Substitutions in a nanobody against a Paenibacillus peptidase

The target is a peptidase from Paenibacillus sp. Soil787, possibly a single domain of it: MDYIDITSENPQILYDYPIVCIFGGDPFYLLDEIKKAKVDDILIDIKERGGSIVMGHSSGAAVLGKTIIHANILHPEWNNIGLADFDAIGIIQEIILPHHNRYHGREQTLVDLEMKENIKLTRIEDGHYLVI

The starting nanobody, numbered sequentially along its chain: QVQLQESGGGLVQAGGSLRLSCAASGRTLSINTMGWFRQAPGKEREFVATVDWLDGSTVYADFVKGRFTLSRDNAKNMVYLQMNSLKPEDTAVYYCGATLQSITVSGSGAPYYWGQGTQVTVSS

Co-folded model of the target and the binder:
């Protein structure tokens, strides 16, 4: 690899690879960049065609799901760019919470969020990837 | 892209202290993790300490716990490694390293961006 800077490279090259993996720390910045470059459309098309694997780690896993609204509710201070539209890539209709192990002692906060927002969080621990 | 610049290396006697600094510049909003690795002559580069750029959590290698402290200045995009109780076996080139938010192909992990390194020499 190759890695691809989606702000300056042609994302069409993603069609040529058998494995595409998304890494990220700041979910708001990452999602904004993906949507601006139309990488979300490409990833959905790659999945629909078959033959390639799409993976996500950390915030890269979170952005593959339905929404990152939970990240903004849990960590509004992380939203430095002021993202207002939390609809994510939507390859999978789950809502992904990465780094669940870092919420030790705070599980009730997650349960309360699920009830208040009427959502279900799919919890992923450190070191695990979402594979689609 | 990000650029990483280390400073603070030098020669110190065993038992002494040094403070390494690393400045990040460029597209710093894209940083995922940042920290320190070291490489002694004839050895592989080894992990020393990292900090998660978003939530500030730190991880240390077992061999440096209690002697080295990693800290971060958010306003300046700086990380620091305070090295105390230095031993001759700590002699190495110390590299500042960072990972970025990225899309990778072919299944490789996220690559590190490296500074040029700063020499730390601990004499007996």
């Amino acid at each position: 690899m190759d890695y691809i800077d989606i702000t300056s490279e042609n994302p069409q090259i993603l069609y040529d690879y058998p494995i595409v993996c998304i890494f990220g720390g700041d979910p708001f910045y990452l999602l904004d960049e993906i949507k601006k470059a139309k990488v979300d459309d490409i990833l959905i098309d790659i999945k629909e065609r078959g033959g390639s694997i799409v993976m996500g780690h950390s915030s890269g896993a979170a952005v593959l799901g339905k929404t990152i609204i939970h990240a903004n509710i849990l960590h509004p201070e992380w939203n430095n760019i002021g993202l207002a539209d939390f609809d994510a890539i939507g390859i999978i209709q789950e809502i992904i919470l990465p780094h669940h192990n870092r919420y030790h002692g705070r599980e009730q906060t997650l349960v309360d969020l699920e009830m208040k927002e009427n959502i279900k969080l799919t919890r992923i621990e450190d070191g695990h990837y979402l594979v689609i | 892209q990000v650029q990483l610049q280390e400073s603070g290396g030098g020669l110190v006697q065993a038992g002494g202290s040094l403070r390494l600094s690393c400045a990040a510049s460029g597209r710093t909003l894209s940083i995922n993790t940042m920290g320190w690795f070291r490489q002694a002559p004839g050895k592989e580069r080894e992990f020393v300490a990292t900090v998660d750029w978003l939530d500030g959590s730190t991880v240390y290698a077992d061999f440096v716990k209690g002697r080295f402290t990693l800290s971060r200045d958010n306003a300046k995009n700086m990380v620091y490694l305070q090295m105390n109780s230095l031993k001759p076996e700590d002699t190495a080139v110390y590299y500042c390293g960072a990972t970025l938010q990225s899309i990778t192909v072919s299944g490789s992990g996220a690559p590190y961006y490296w500074g040029q390194g700063t020499q730390v020499t601990v004499s007996s």

All structures and effects on binding here are computed rather than measured, and may be mistaken.

What happens when the nanobody takes N32L, L54E and S102W together? N32 in CDR1 grazes target G24 and G25, L54 in CDR2 rests on target G25, D26 and W78, and S102 in CDR3 touches target Y3 and pairs backbones with target F23. The variant scores far below the starting design, which remains the parent. No reliable pose emerges. Glutamate may be repelled by target D26, or tryptophan may crowd the backbone pairing.

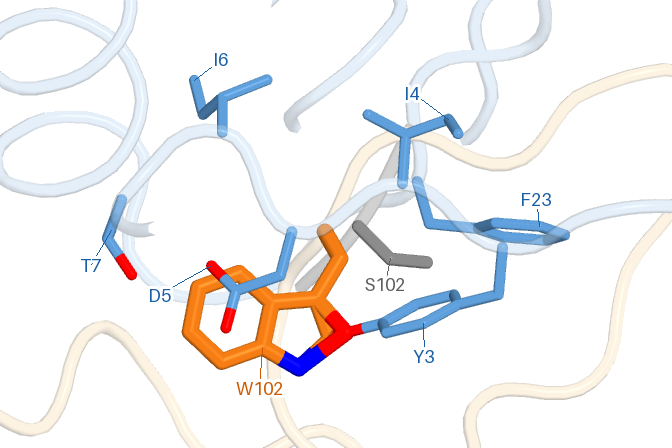
S102W near target Y3, I4 and F23, with the old side chain gray, the new one orange and target residues blue. The close-ups each come from a single predicted structure, whose polar contacts are dashed; the text counts only contacts that most of the models share.

How does S106P fare in CDR3, where the serine only brushes target I19? It is predicted to destabilize the complex and is dropped. The binding pose becomes uncertain. Proline has no amide hydrogen and restricts the backbone, which may hinder this stretch from lying along the target's strand.

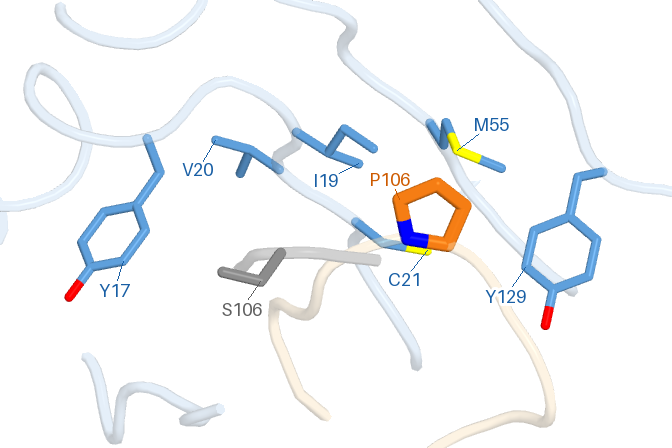
S106P, overlaid on the parent's pose, near target Y17, I19 and V20.

What about S106M at that same position, together with L29R in CDR1, where leucine lies against target Y29? The modelled interface improves, and this becomes the parent. R29 keeps the tyrosine contact, while M106 meets target P18 and forms a backbone hydrogen bond with target I19. Binder Q101 trades its bonds to target G25 and D26 for contact with the tyrosine. Longer backbone pairing could explain the gain, though neither substitution is tested alone.

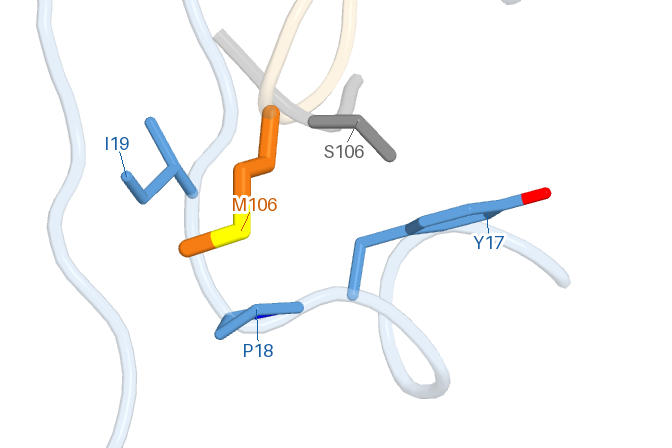
S106M beside target Y17, P18 and I19.

Can CDR3 take I103T and Y113R? I103 pairs backbones with target I4 and nestles among target I4, I6 and L14, while Y113 hydrogen-bonds to target Y3. Predicted affinity is far lower, so the parent stays. The variant cannot be placed with confidence. A small polar threonine probably suits that hydrophobic cluster poorly, and losing the tyrosine may contribute.

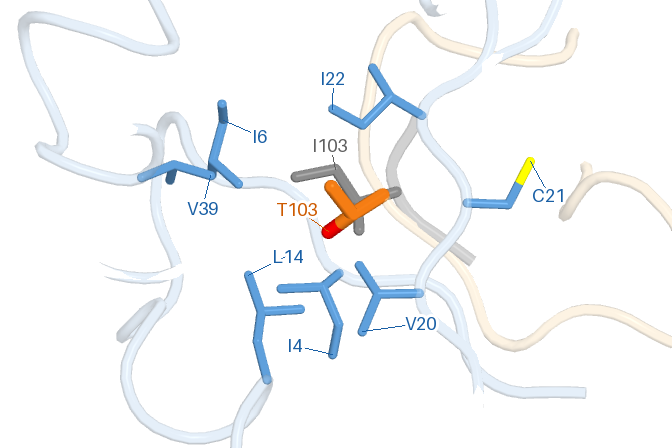
I103T among target I4, I6, L14 and I22.

What follows from D52Y and S102T? D52 in CDR2 forms a salt bridge with target R102, and binder S102 pairs backbones with target F23. The combination is expected to hurt and is set aside. Binder T102 adds a hydrogen bond to the backbone of target I4, but Y52 hardly reaches the target arginine, and binder D55 loses its salt bridge there too. The lost charge pairing is the likelier cause.

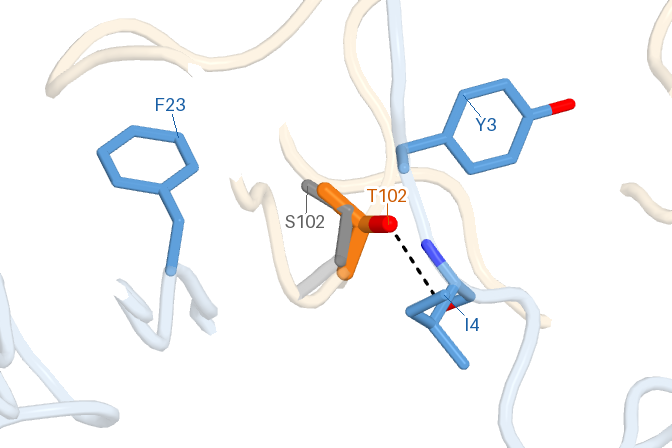
S102T beside target Y3, I4 and F23.

How do aromatic rings fare in R27Y and T104F? R27 in CDR1 makes salt bridges with target D5 and E33 and a hydrogen bond to target T7. T104 in CDR3 pairs backbones with target C21 and touches target F23. The modelled interface deteriorates sharply, and both are discarded. No dependable pose is found. Tyrosine cannot replace the positive charge, and phenylalanine may be too large beside the target's strand.

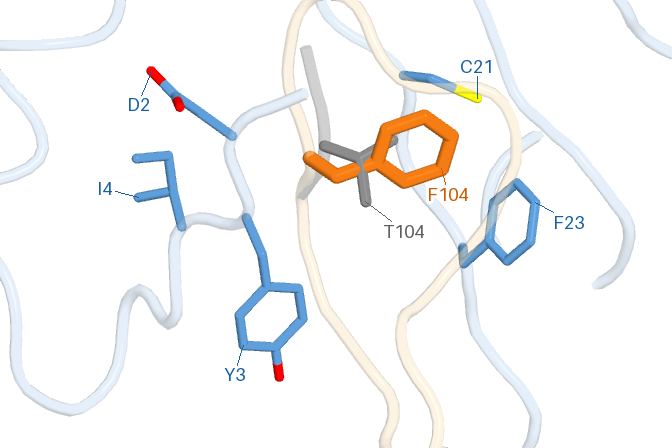
T104F near target Y3, C21 and F23.

What is the effect of R27V, D55W and I103K? R27 and D55 form salt bridges, the former with target D5 and E33 and the latter with target R102, and I103 occupies the target's hydrophobic cluster. This variant scores far below the parent and goes no further. Its position on the target is unresolved. Removing complementary charges and putting lysine at a nonpolar site could each be responsible.

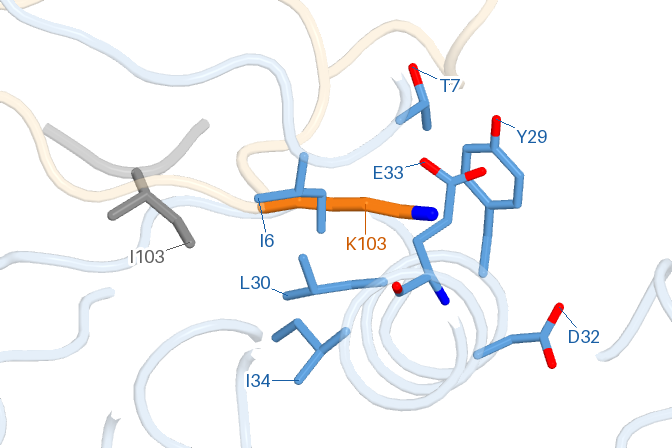
I103K, overlaid on the parent's pose, with target I6, L30 and E33.

How does CDR3 respond to S102T, T104S and M106N? The old residues pair backbones with target F23, C21 and I19, respectively, and T104 and M106 also touch target F23 and P18. The set is predicted to stabilize the complex and makes the new parent. Binder T102 contacts target F23 and bonds to the backbone of target I4, S104 lies against target Y3 and F23, and N106 hydrogen-bonds to target D2. Binder S108 and G109 also bond to target Y3, in place of binder Y113. The loop may sit more snugly, but the credit cannot be divided.

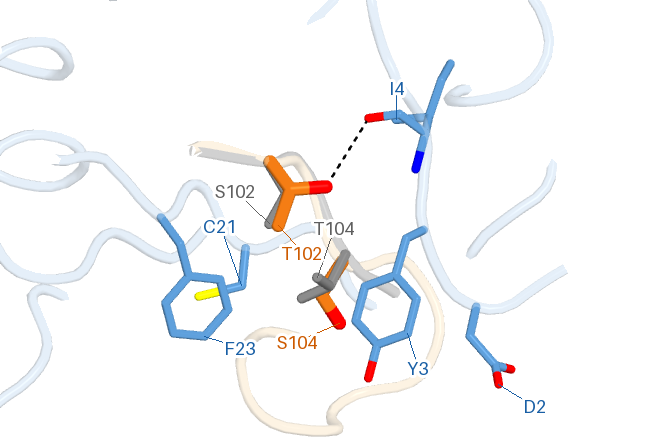
T104S and S102T beside target Y3, I4, C21 and F23.

Does it matter if R29L restores the original leucine, given that the arginine leans on target Y29? Predicted affinity is about the same, and the parent keeps R29. Leucine touches the same ring, suggesting that charge matters little here and that S106M supplied the gain in the third trial.

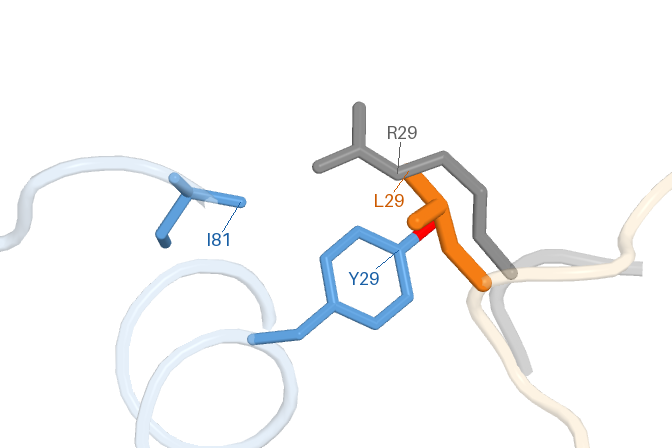
R29L near target Y29 and I81.

What does A110R do in CDR3, where alanine touches target F23? The variant scores roughly level with the parent and is not adopted. R110 keeps that contact and bonds to the backbone of target G24, while binder I103 slips from target L14 and binder S108 loses its bond to target Y3. These changes may cancel out.

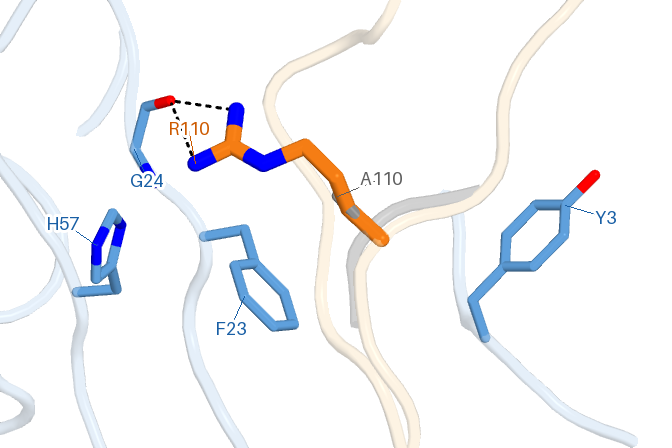
A110R beside target Y3, F23 and G24.

Where do D52R, L54F and S104T lead? D52 has its salt bridge with target R102, L54 contacts target D26 and W78, and S104 sits against target Y3 and F23. The modelled interface deteriorates, leaving the parent in place. F54 extends to target G25 and P27, and T104 keeps the serine's contacts, but R52 brings a positive charge close to the target arginine. Repulsion there is the most plausible explanation.

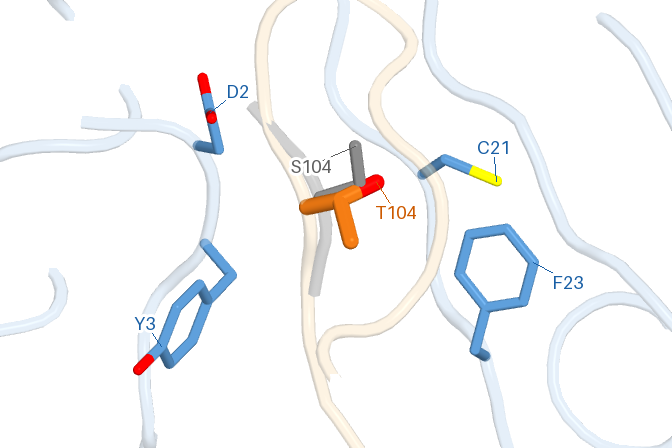
S104T near target Y3, C21 and F23.

What comes of R29W and I103V? R29 rests on target Y29, and I103 on target I4, I6 and L14. Together they are expected to hurt, and neither is kept. W29 still meets the tyrosine, and V103 preserves the backbone pairing but loses the isoleucine's side-chain contacts. Although only a carbon shorter, valine seems unable to fill this site.

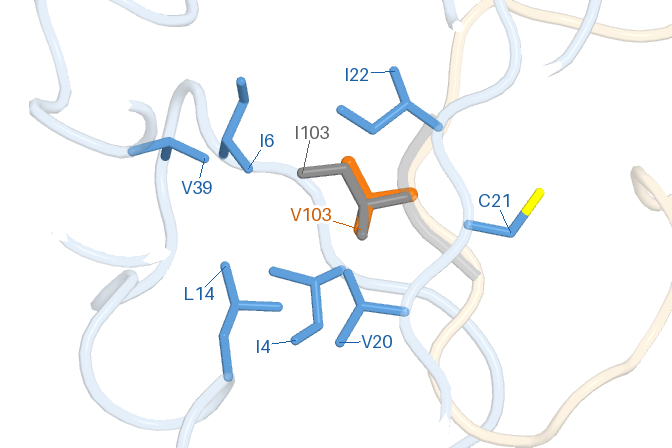
I103V among target I4, I6, L14 and I22.

What does N32A do alone, when the asparagine presses against target G25? Predicted affinity is higher, and the variant takes over as parent. A32 only skims target G24 and G25, while binder L54 gains contact with target P27. A smaller residue may let the neighboring loops settle, or spare the cost of burying a polar amide.

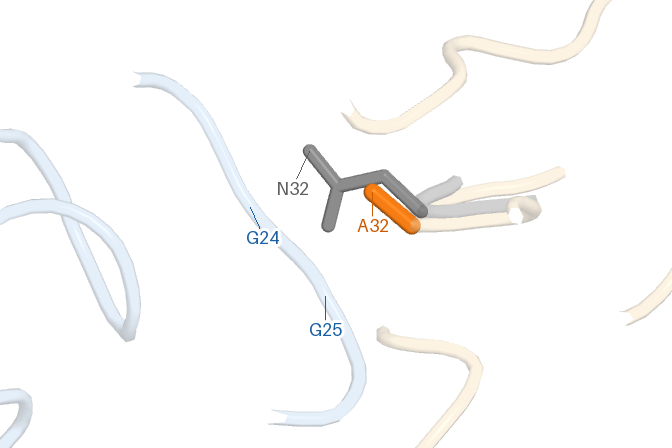
N32A next to target G24 and G25.

How do S30H and D52Q compare with this parent? S30 in CDR1 scarcely meets target Y29, and D52 is salt-bridged to target R102. They are predicted to destabilize the complex and are left behind. H30 contacts target Y29 and hydrogen-bonds to target E33, while Q52 touches the arginine without a salt bridge. The missing negative charge probably outweighs what histidine adds.

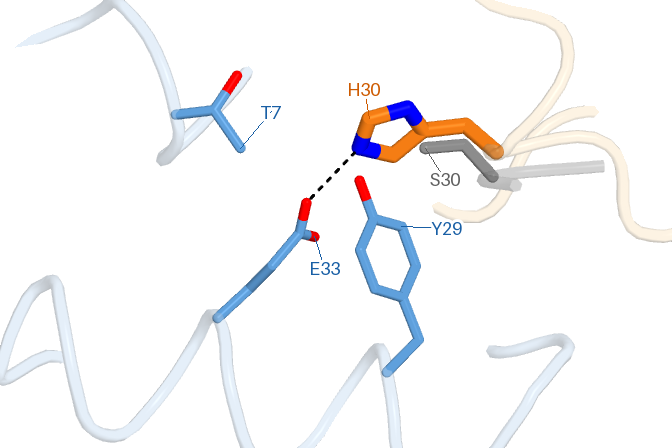
S30H near target T7, Y29 and E33.

What if both N106A and A110V are made? N106 hydrogen-bonds to target D2, and A110 touches target F23. The result scores below the parent, which is retained. Both new residues touch the same partners, but A106 lacks the hydrogen bond. That loss may be the reason, though a poor fit of the branched valine is also possible.

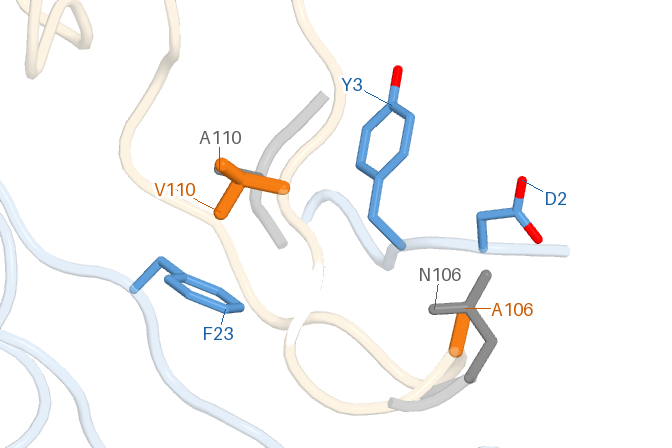
N106A and A110V with target D2, Y3 and F23.

What do I31S and Q101V bring? I31 in CDR1 has only a glancing contact with target G25, whereas Q101 in CDR3 lies against target G24, Y29 and L30. Predicted affinity is much lower, and the pair is rejected. S31 has no lasting target contact, and both V101 and binder R29 lose touch with target Y29. These losses do not fully explain so large a drop; isoleucine may also support the shape of CDR1.

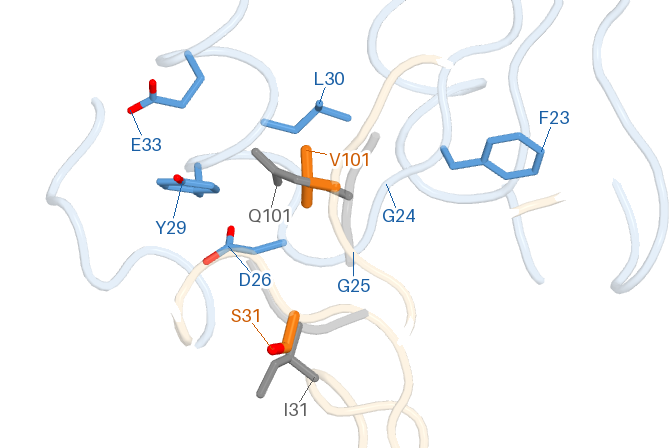
Q101V and I31S near target G24, G25, Y29 and L30.

What is the result of L54M with A110N? L54 covers target D26, P27 and W78, and A110 meets target F23. The modelled interface improves, and both pass into the parent. M54 lies across target G25, D26 and W78, and its backbone hydrogen-bonds to the tryptophan, while N110 keeps the alanine's contact. Flexible methionine may follow this surface better, although its effect is not isolated.

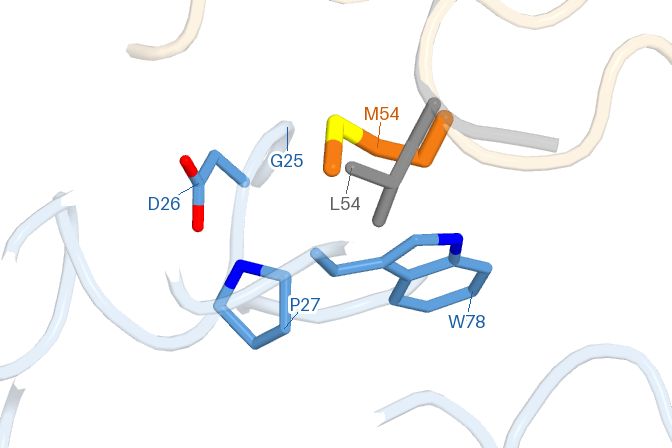
L54M beside target G25, D26, P27 and W78.

How do R27V and V105T fare? R27 forms a salt bridge with target D5, while V105 in CDR3 pairs backbones with target D2 and touches target Y17. They are expected to hurt, so the parent stands. V27 makes no persistent contact, and T105 adds hydrogen bonds to the backbones of target M1 and D2. Binder R29 leaves target Y29 for target D5, and binder I103 loses target I6. The new polar contacts apparently fail to repay this rearrangement.

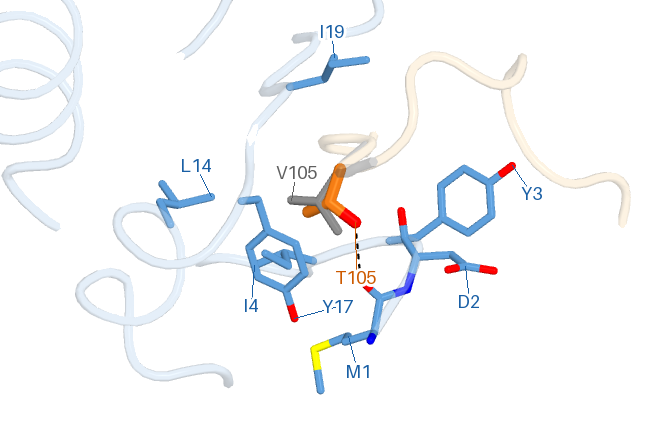
V105T near target M1, D2, I4 and Y17.

The best design overall carries L29R, N32A, L54M, S102T, T104S, S106N and A110N, and scores far above the start, with a confidently modelled interface: QVQLQESGGGLVQAGGSLRLSCAASGRTRSIATMGWFRQAPGKEREFVATVDWMDGSTVYADFVKGRFTLSRDNAKNMVYLQMNSLKPEDTAVYYCGATLQTISVNGSGNPYYWGQGTQVTVSS

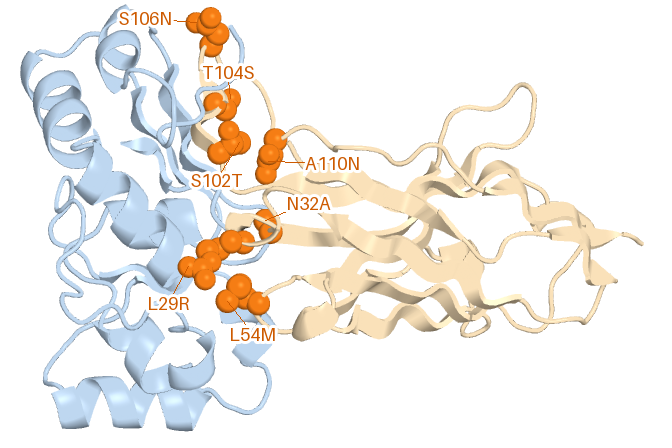
The whole final complex, with the target pale blue, the nanobody pale orange and side chains that differ from the start as orange spheres.

The predictions favor a CDR3 whose residues 102 to 106 pair backbones with target D2 and I4 on one side and target I19, C21 and F23 on the other. Within this stretch they favor isoleucine at 103 for the hydrophobic cluster, small hydroxyl-bearing residues at 102 and 104, valine at 105, and asparagine or methionine at 106. Proline at 106 is disfavored, as are variants with aromatic rings at 102 or 104, or with a shorter or charged residue at 103.

Around this core, the predictions favor complementary charges: binder D52 and D55 facing target R102, and binder R27 facing target D5. Every variant replacing one of them scores lower, though always alongside other substitutions. They also favor keeping binder I31 and Q101, with a small alanine at 32 and a flexible nonpolar residue at 54 against target W78. Binder positions 29 and 110 appear more tolerant, provided they stay in contact with target Y29 and F23, respectively.